# Reading the interface between a minibinder and MutT

The starting design was a 64-residue minibinder set against MutT, a NUDIX-family 8-oxo-dGTP pyrophosphatase from Pseudomonadota.

Target sequence: MLPNKACVVLLDDARRLLLFRHPRGDVQLVKGTIEADEAPDHAALRELKEESGITPARVLRDLGCWNAGHRDQVWSFHLCATDLALPEQWSHQTEDDNGHVFAFFWAPLDDLPFDECHPLFRRALSYVLEALDKPAP

Starting binder: QSEAERIFEQYYEEMRAAFPPDDADEDGRGFEPASFYDENGEFAEAFFLSILERFLEKLRAAAQ

Backbone model:
């Protein structure tokens, strides 16, 4: 019903999507749990900072909610932007003590690496492409 | 059956054990056998190979 996960859709000026490779090898979108009393767009920007180090950033548009069909998760997707000049690739260590180092890269929207994603993220990326094709309200 | 799929069947359990599901900030996704097949039932070779590469890196690090 209400979203419990916030997902970041960050595009650069060339309309390439920010993705990362998890230490296990699979490709993901930046996503995280919305905290109690936290607005979904605030959670998206917080997770972006925590997982990638990108700050400041802003939400341009709500891309809607999606029932993930997994563990009662409802994901909200947020089109974000930043004015930072970012590298083509970089690694960011999260603050958790497990030593997660996420490897960030940019993927063109017409060449997304679906086949390197867990099936859940393949469906999520398909949703993102459909949502981005819709005109802004 | 491709060579990649044969290797998957041989090493899947060891790979799964090397990558336990993450905690509360992730959705806790583990690797199930079905995760390695697409909607047409075809083996998702690139997904498997990307994870196998990281499994091999872990094995090399442990050997040092």
């Amino acid at each position: 019903m209400l979203p419990n996960k916030a997902c970041v859709v960050l595009l650069d000026d060339a309309r390439r999507l920010l993705l990362f490779r998890h230490p296990r090898g699979d490709v993901q979108l930046v996503k995280g749990t919305i905290e109690a009393d936290e607005a979904p767009d605030h959670a998206a920007l917080r997770e972006l900072k925590e997982e990638s180090g990108i700050t400041p950033a802003r939400v341009l548009r709500d891309l809607g909610c999606w029932n993930a069909g997994h563990r009662d998760q409802v994901w909200s997707f947020h089109l974000c932007a930043t004015d930072l000049a970012l590298p083509e690739q970089w690694s960011h260590q999260t603050e958790d003590d497990n030593g997660h180092v996420f490897a960030f890269f940019w993927a063109p929207l017409d060449d997304l690496p679906f086949d390197e994603c867990h099936p859940l993220f393949r469906r999520a990326l398909s949703y993102v492409l459909e949502a981005l094709d819709k005109p802004a309200p | 059956q491709s060579e990649a799929e044969r290797i998957f069947e041989q090493y899947y359990e060891e790979m799964r054990a090397a990558f336990p599901p993450d905690d509360a900030d992730e959705d806790g996704r583990g690797f199930e056998p079905a995760s390695f097949y697409d909607e047409n039932g075809e083996f998702a070779e690139a997904f498997f190979l990307s994870i196998l590469e990281r499994f091999l890196e872990k094995l090399r690090a442990a050997a040092q």

The binder rested mainly on a long loop and its third helix. From the loop, Arg29 and Phe31 reached target Arg24, while Ser35 met target His118 and Pro119. From the helix, Phe47 lay against target Asp26 and residues 115–118, while Ser50 and Arg54 hydrogen-bonded to the target's backbone at Gly25 and Pro23.

Every structure and binding outcome here is a prediction from a modelled interface, not a measurement. Each candidate was made by mutating the incumbent, the best binder so far, and was compared with it.

## The long loop and the start of helix 3

The first candidate was Arg29→Asp + Ala44→Leu. Arg29 paired with target Asp26 and lay against His118, Leu120 and Phe121, close to the target's positive Arg24 and Lys31. Ala44 grazed target Arg122. After these mutations, the binder likely bound about as before, and neither was kept. The model gave no reliable pose to explain this.

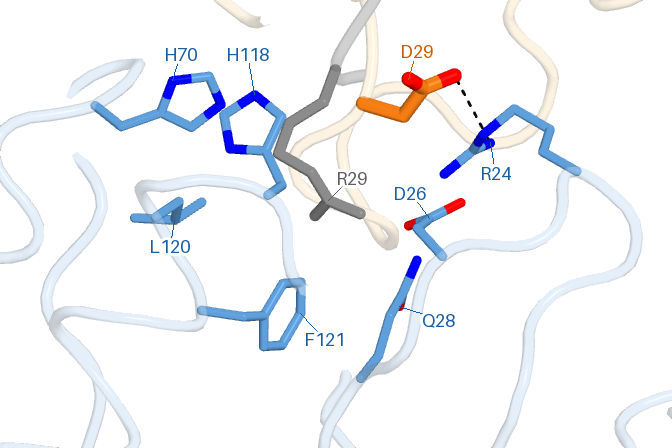
Arg29→Asp near target Arg24, Asp26 and His118, with the old side chain gray, the new one orange and target residues blue. Each close-up shows one of several predicted models, with close polar atoms joined by dashes; the text counts only contacts that most of the models share.

In Ser35→Trp + Phe47→Arg, the serine had hydrogen-bonded to target His118, and the phenylalanine had covered target Asp26 and Glu116 through His118. Per the model, the pair probably lowered affinity. No dependable pose emerged; added bulk at 35 or charge at 47 may have fitted poorly.

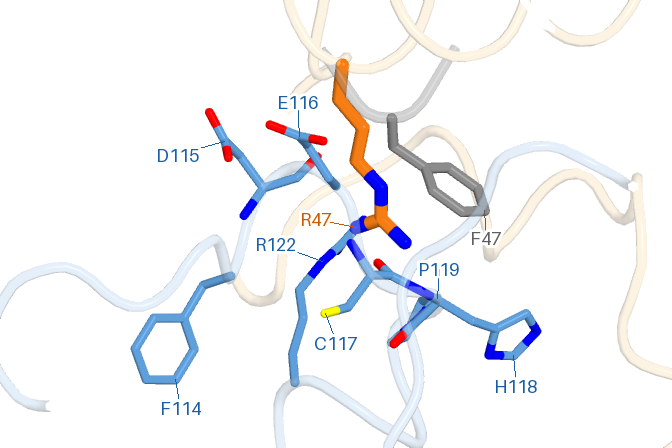
Phe47→Arg, overlaid on the earlier pose, beside target residues Phe114 through Pro119.

Ala34→Ser + Phe47→Leu changed the same ring, along with an alanine that had no lasting target contact. Applied to this binder, the pair was predicted to be beneficial, and it became the incumbent. Leu47 no longer lay against target His118 but kept the other packing and a backbone hydrogen bond with target Asp115. Binder Gly30 gained a hydrogen bond to His118 as Ser35 lost one. The smaller side chain perhaps let the loop resettle, though its effect was not isolated.

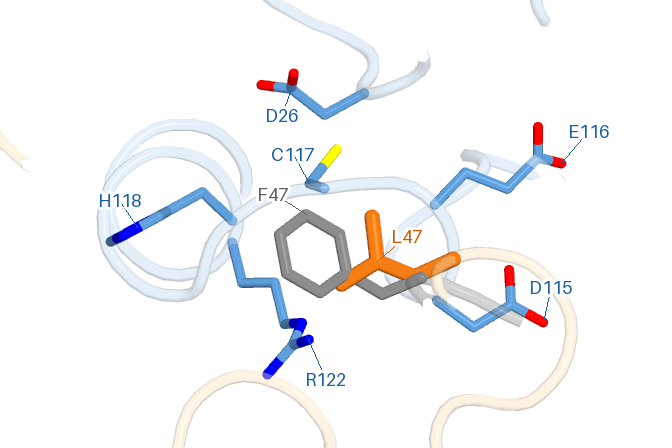
Phe47→Leu among target Asp26, Asp115, Glu116 and Cys117.

Next came Glu14→Leu + Ala44→Leu. Glu14, in helix 1, had no steady partner, and Ala44 only brushed target Asp115 and Arg122. With these mutations built in, the target was expected to find the binder a tighter partner, and both were carried forward. Leu44 settled against Asp115 while Leu14 stayed off the interface, suggesting a gain from fuller packing without excluding a role for position 14.

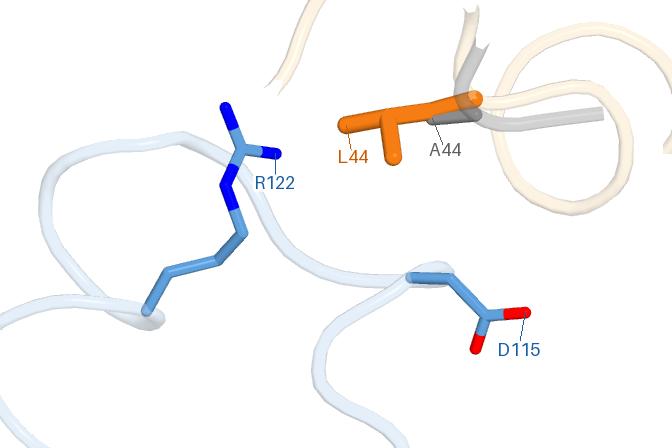
Ala44→Leu beside target Asp115 and Arg122.

## The contacts around target His118 and Gly25

Gly30→Tyr + Phe31→Arg + Ser35→Leu altered three loop contacts: Gly30 hydrogen-bonded to target His118, Phe31 leaned on target Arg24, Asp26 and His118, and Ser35 met target Pro119 and Arg122. The prediction was a far less potent binder than the incumbent. Its placement was uncertain, but an arginine beside target Arg24 could have caused repulsion.

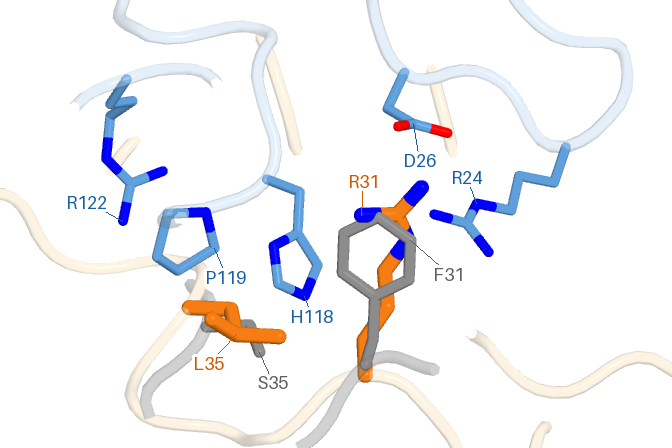
Phe31→Arg and Ser35→Leu, overlaid on the earlier pose, near target Arg24, His118 and Pro119.

Ser35→Lys + Ser50→Gln replaced the serine beside target Pro119 and the one hydrogen-bonded to target Arg21 and Gly25. After this change, the binder likely bound far more loosely. The model could not place it reliably; both sites may have lacked room for longer side chains.

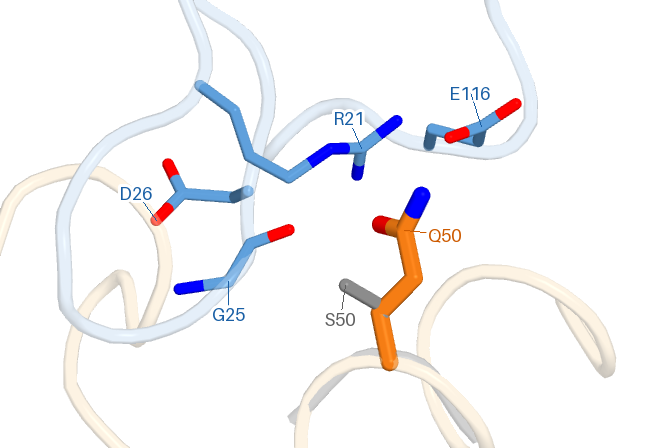
Ser50→Gln, overlaid on the earlier pose, near target Arg21, Gly25 and Glu116.

Arg29→Asp + Leu44→Glu substituted acids for the arginine lying on target His118, Leu120 and Phe121 and the leucine on target Asp115. According to the model, affinity probably fell sharply. No pose was trustworthy, but Asp29 had earlier been about neutral in company with Leu44, which cast suspicion on a glutamate beside the negative Asp115.

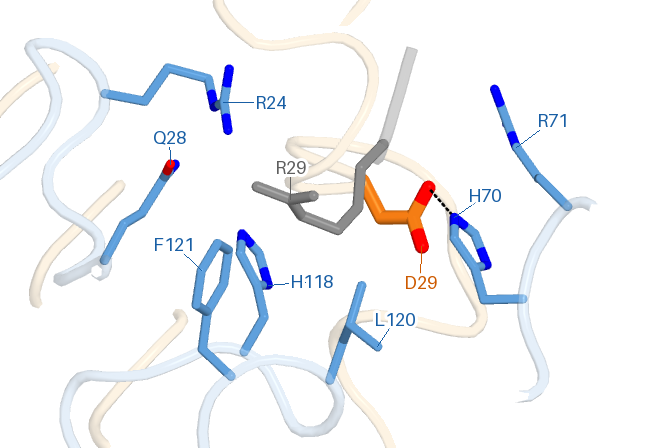
Arg29→Asp among target Arg24, His118, Leu120 and Phe121.

Ser35→Thr + Ser50→Gln revisited the serines facing target Pro119 and Arg21. The pair was predicted to be detrimental to binding. Thr35 touched target His118 and Pro119, and Gln50 touched target Arg21 and Gly25, but the serines' hydrogen bonds vanished, as did one from binder Tyr37 to target Arg122. Packing apparently did not compensate for those bonds.

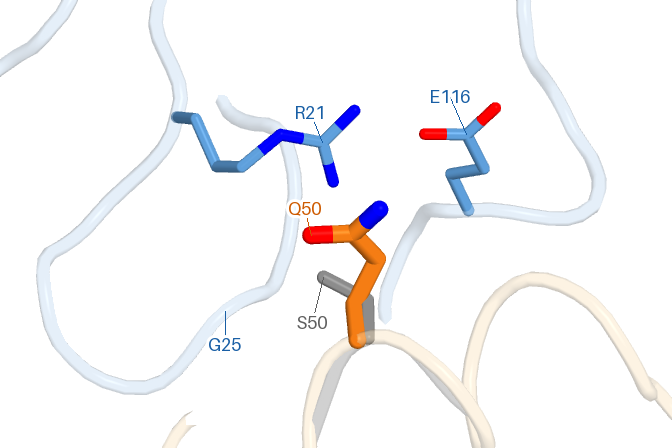
Ser50→Gln beside target Arg21, Gly25 and Glu116.

## The patches at target Asp115 and Arg24

In Phe31→Leu + Leu44→Phe + Leu47→His, Phe31 had rested on target Arg24, Asp26 and His118, while the leucines lined target residues 115–117. If given all three, the binder was expected to be a far looser partner. No reliable pose separated the causes, though polar histidine may have been a poor substitute for Leu47.

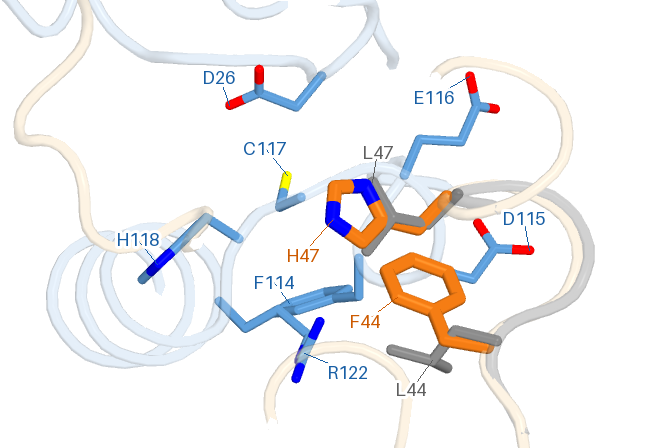
Leu47→His and Leu44→Phe, overlaid on the earlier pose, near target Asp115, Cys117 and Arg122.

Pro21→Glu + Arg29→Ser + Glu42→Arg changed two loop residues without steady contacts, plus the arginine near target Arg24 and Lys31. In the prediction, they rendered the binder more potent, and this candidate became the incumbent. Arg42 formed a salt bridge with target Asp115, Ser29 touched the target only lightly, and Glu21 had no stable partner. A new attraction and relief of like-charge repulsion plausibly both contributed.

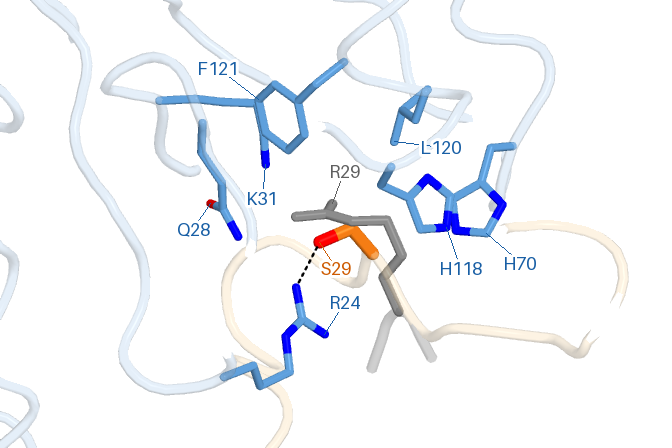
Arg29→Ser near target Arg24, Lys31, His70 and His118.

Arg42→Glu + Leu47→Tyr replaced that bridging arginine and the leucine on target Asp26, Glu116 and Cys117. Afterwards, the binder likely bound much more loosely. Glu42 had no steady contact, and Tyr47 kept its backbone bond but traded target Glu116 for His118. The lost salt bridge was a likely cause, perhaps compounded by reduced packing at binder Phe31 and Ser35.

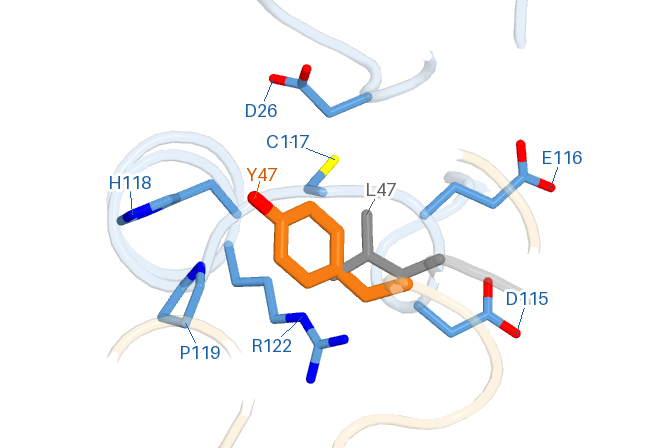
Leu47→Tyr among target Asp26, Asp115, Cys117 and His118.

In Glu26→Leu + Tyr37→Glu + Arg54→Asp, Glu26 had lacked a steady partner, Tyr37 had a backbone hydrogen bond with target Arg122, and Arg54 had stretched along target residues 21–24. Per the model, the set probably lowered affinity greatly, and no clear pose remained. Although Arg54 had sat near positive Arg21, its reach to the target backbone may have outweighed that repulsion.

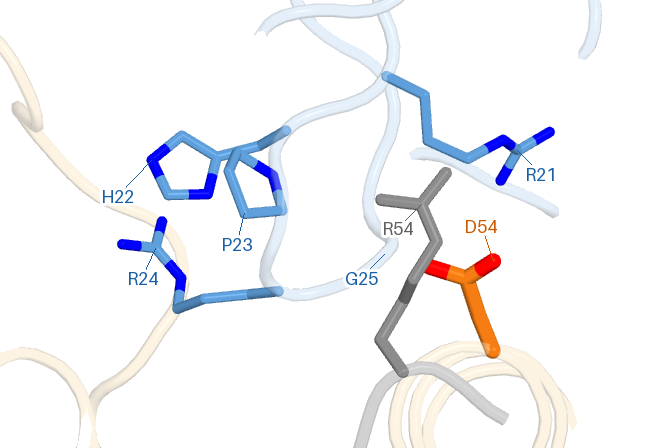
Arg54→Asp beside target residues Arg21 through Gly25.

## Helix 2, the loop and helix 3 around target residues 21–26

Asp22→Gln + Gly30→Asn + Ser50→Gln changed a residue skimming target Arg24 and two that hydrogen-bonded to target His118 and Arg21, respectively. The combination was predicted to harm binding. Gln22 and Asn30 preserved their predecessors' contacts, whereas Gln50 lost the bond to Arg21, making it the likeliest cause.

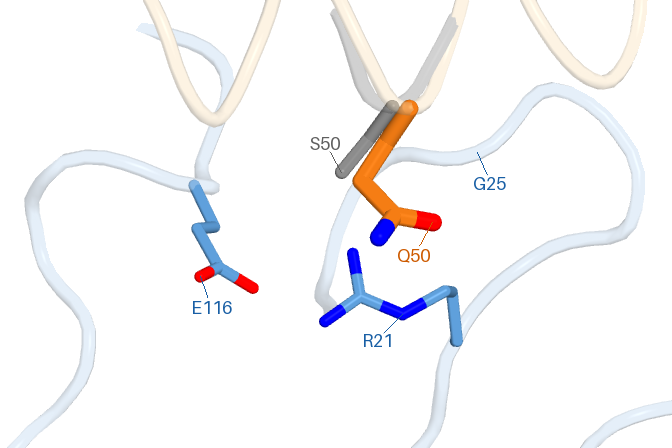
Ser50→Gln with target Arg21, Gly25 and Glu116.

Phe31→Leu + Ala46→Ser exchanged the ring on target Arg24, Asp26 and His118 and an alanine just reaching target Asp115 and Glu116. The target was expected to find this an essentially unchanged partner, so the incumbent stayed. Leu31 kept all three contacts and Ser46 rested on Glu116, suggesting that position 31 did not require an aromatic ring.

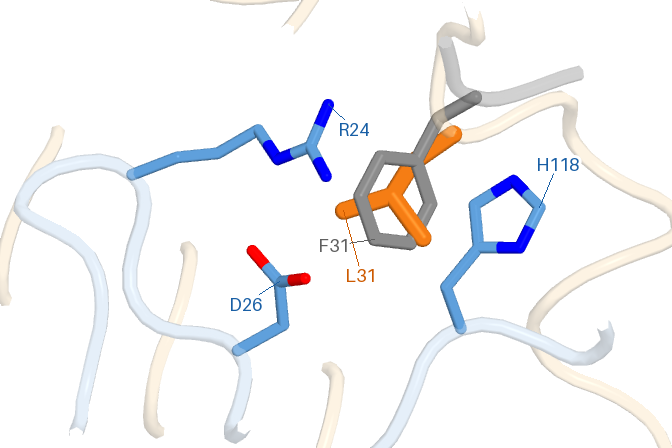
Phe31→Leu beside target Arg24, Asp26 and His118.

Arg16→Lys + Phe31→Leu + Ala46→Ser repeated that pair and added a helix 1 position with no lasting target contact. Together they were predicted to make the binder far more potent, and all three entered the incumbent. Leu31 now lay only on target Arg24, joined by binder Phe19, while binder Asp25 and Glu26 gained backbone hydrogen bonds with target His70. Only Lys16 distinguished this candidate from the previous one, yet it made no steady contact itself, so the contacts did not explain how it acted.

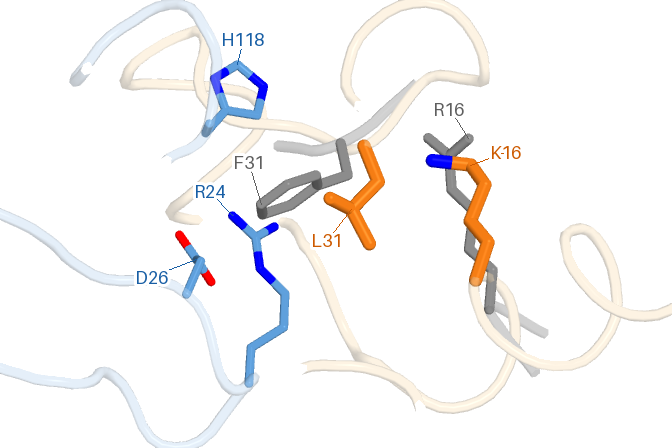
Phe31→Leu and Arg16→Lys, with target Arg24, Asp26 and His118.

Asp25→His + Leu31→Asp altered one of those partners of target His70 and the leucine on target Arg24. After these mutations, the binder likely bound far more weakly. Its pose was unresolved, but lost nonpolar packing at 31 or a disturbed helix 2 could have been responsible.

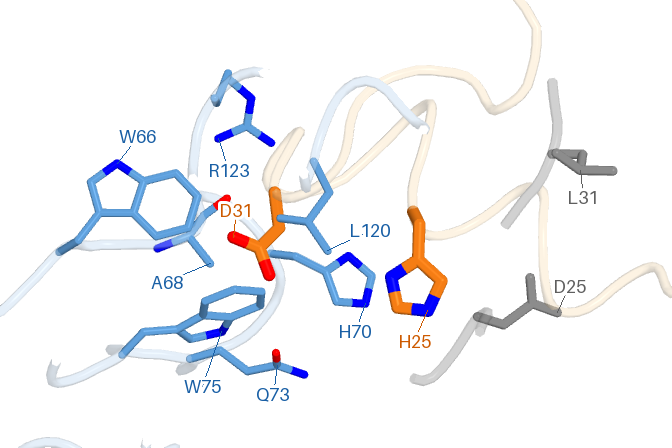
Leu31→Asp and Asp25→His, overlaid on the earlier pose, with target His70, Gln73 and Leu120.

Leu47→His + Arg54→Val changed two helix 3 residues, the first on target Asp26 and residues 115–117, the second hydrogen-bonded to the backbone of target His22 and Pro23. The model indicated a probable steep drop in affinity and offered no firm pose. Valine's side chain could not supply arginine's hydrogen bonds, and histidine may again have suited position 47 poorly.

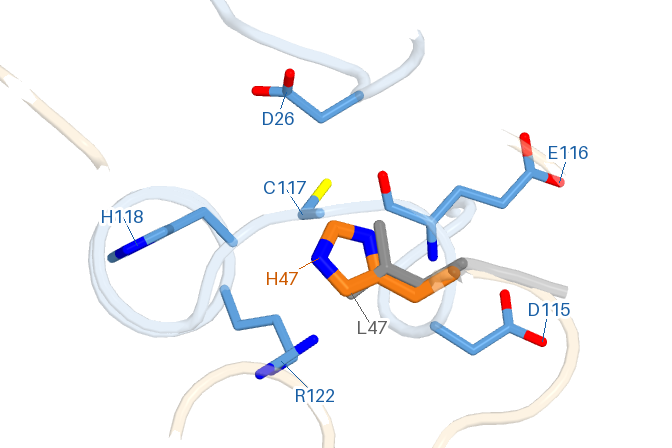
Leu47→His among target Asp26, Asp115, Glu116 and Cys117.

In Leu31→Trp + Arg42→Asn + Ser50→Gln, the old residues had engaged target Arg24, Asp115 and Arg21, respectively. Applied together, the mutations were predicted to be strongly detrimental. Trp31 touched more target residues, but the Asp115 salt bridge, the Arg21 hydrogen bond and helix 2's bonds to target His70 and Gln73 disappeared. Broader packing seemingly could not repay those polar losses.

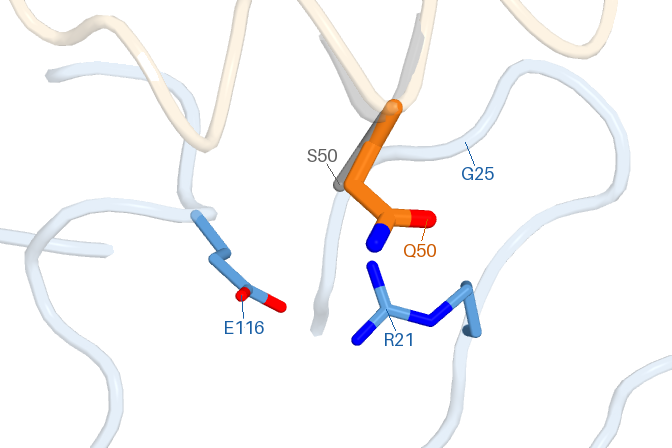
Ser50→Gln near target Arg21, Gly25 and Glu116.

Glu21→Asp + Tyr37→Glu + Arg42→Gly changed Glu21, by now salt-bridged to target Arg24, and the residues bonded to target Arg122 and Asp115. With these built in, the target was expected to find the binder a much looser partner. No pose was dependable, but glycine could not form Arg42's salt bridge, and the added acid may have been unwelcome near Asp115.

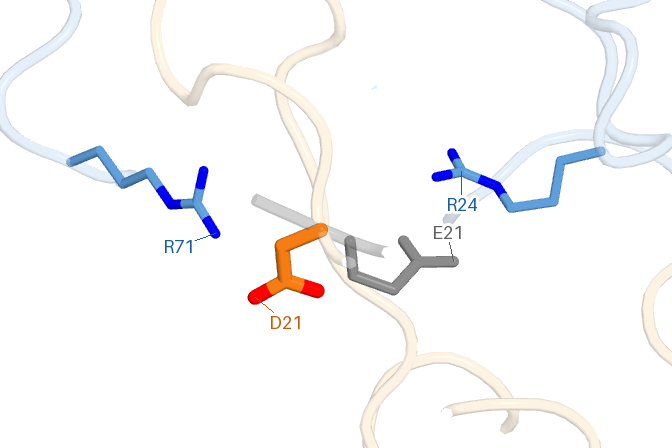
Glu21→Asp with target Arg24 and Arg71.

## The interface as a whole

The best design was the incumbent established by Arg16→Lys + Phe31→Leu + Ala46→Ser. It also carried Glu14→Leu, Pro21→Glu, Arg29→Ser, Ala34→Ser, Glu42→Arg, Ala44→Leu and Phe47→Leu. Its interface was modelled with confidence, and it was predicted to bind far better than the start.

Final binder: QSEAERIFEQYYELMKAAFPEDDADEDGSGLEPSSFYDENGRFLESLFLSILERFLEKLRAAAQ

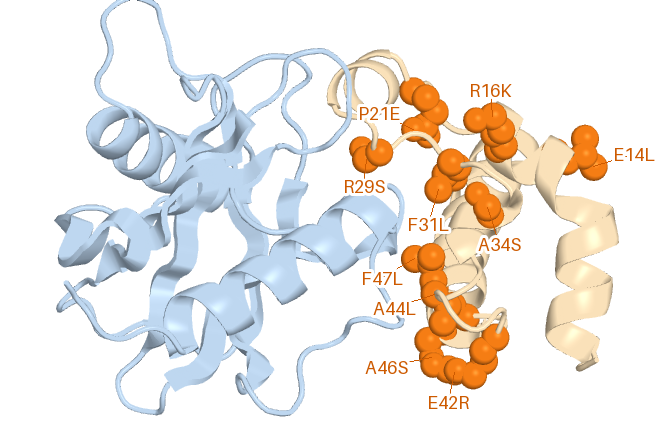
The final complex, with the target pale blue, the binder pale orange and side chains that differ from the start as orange spheres.

Along target residues 115–117, the predictions favored leucines at binder positions 44 and 47, with Arg42 answering target Asp115. Around target residues 21–25, they favored a small hydrogen-bonding serine at 50, a long arginine at 54, an acid at 21 and nonpolar packing from Phe19, Leu31 and Ile51. Small loop residues, Ser29, Gly30 and Ser35, fitted against target His118 and Pro119, and Tyr37 made a backbone hydrogen bond with target Arg122. Helix 2 added backbone bonds with target His70 and salt bridges from Asp27 to target Lys5 and Lys31.

The predictions disfavored candidates with arginine, histidine or tyrosine at 47, glutamine at 50, anything larger than serine at 35, a charge at 31, or the loss of Arg42 or Arg54. Because these mutations came in groups, each preference remained an inference. Overall, the model favored compact side chains that preserved hydrogen bonds, with complementary charges beside them.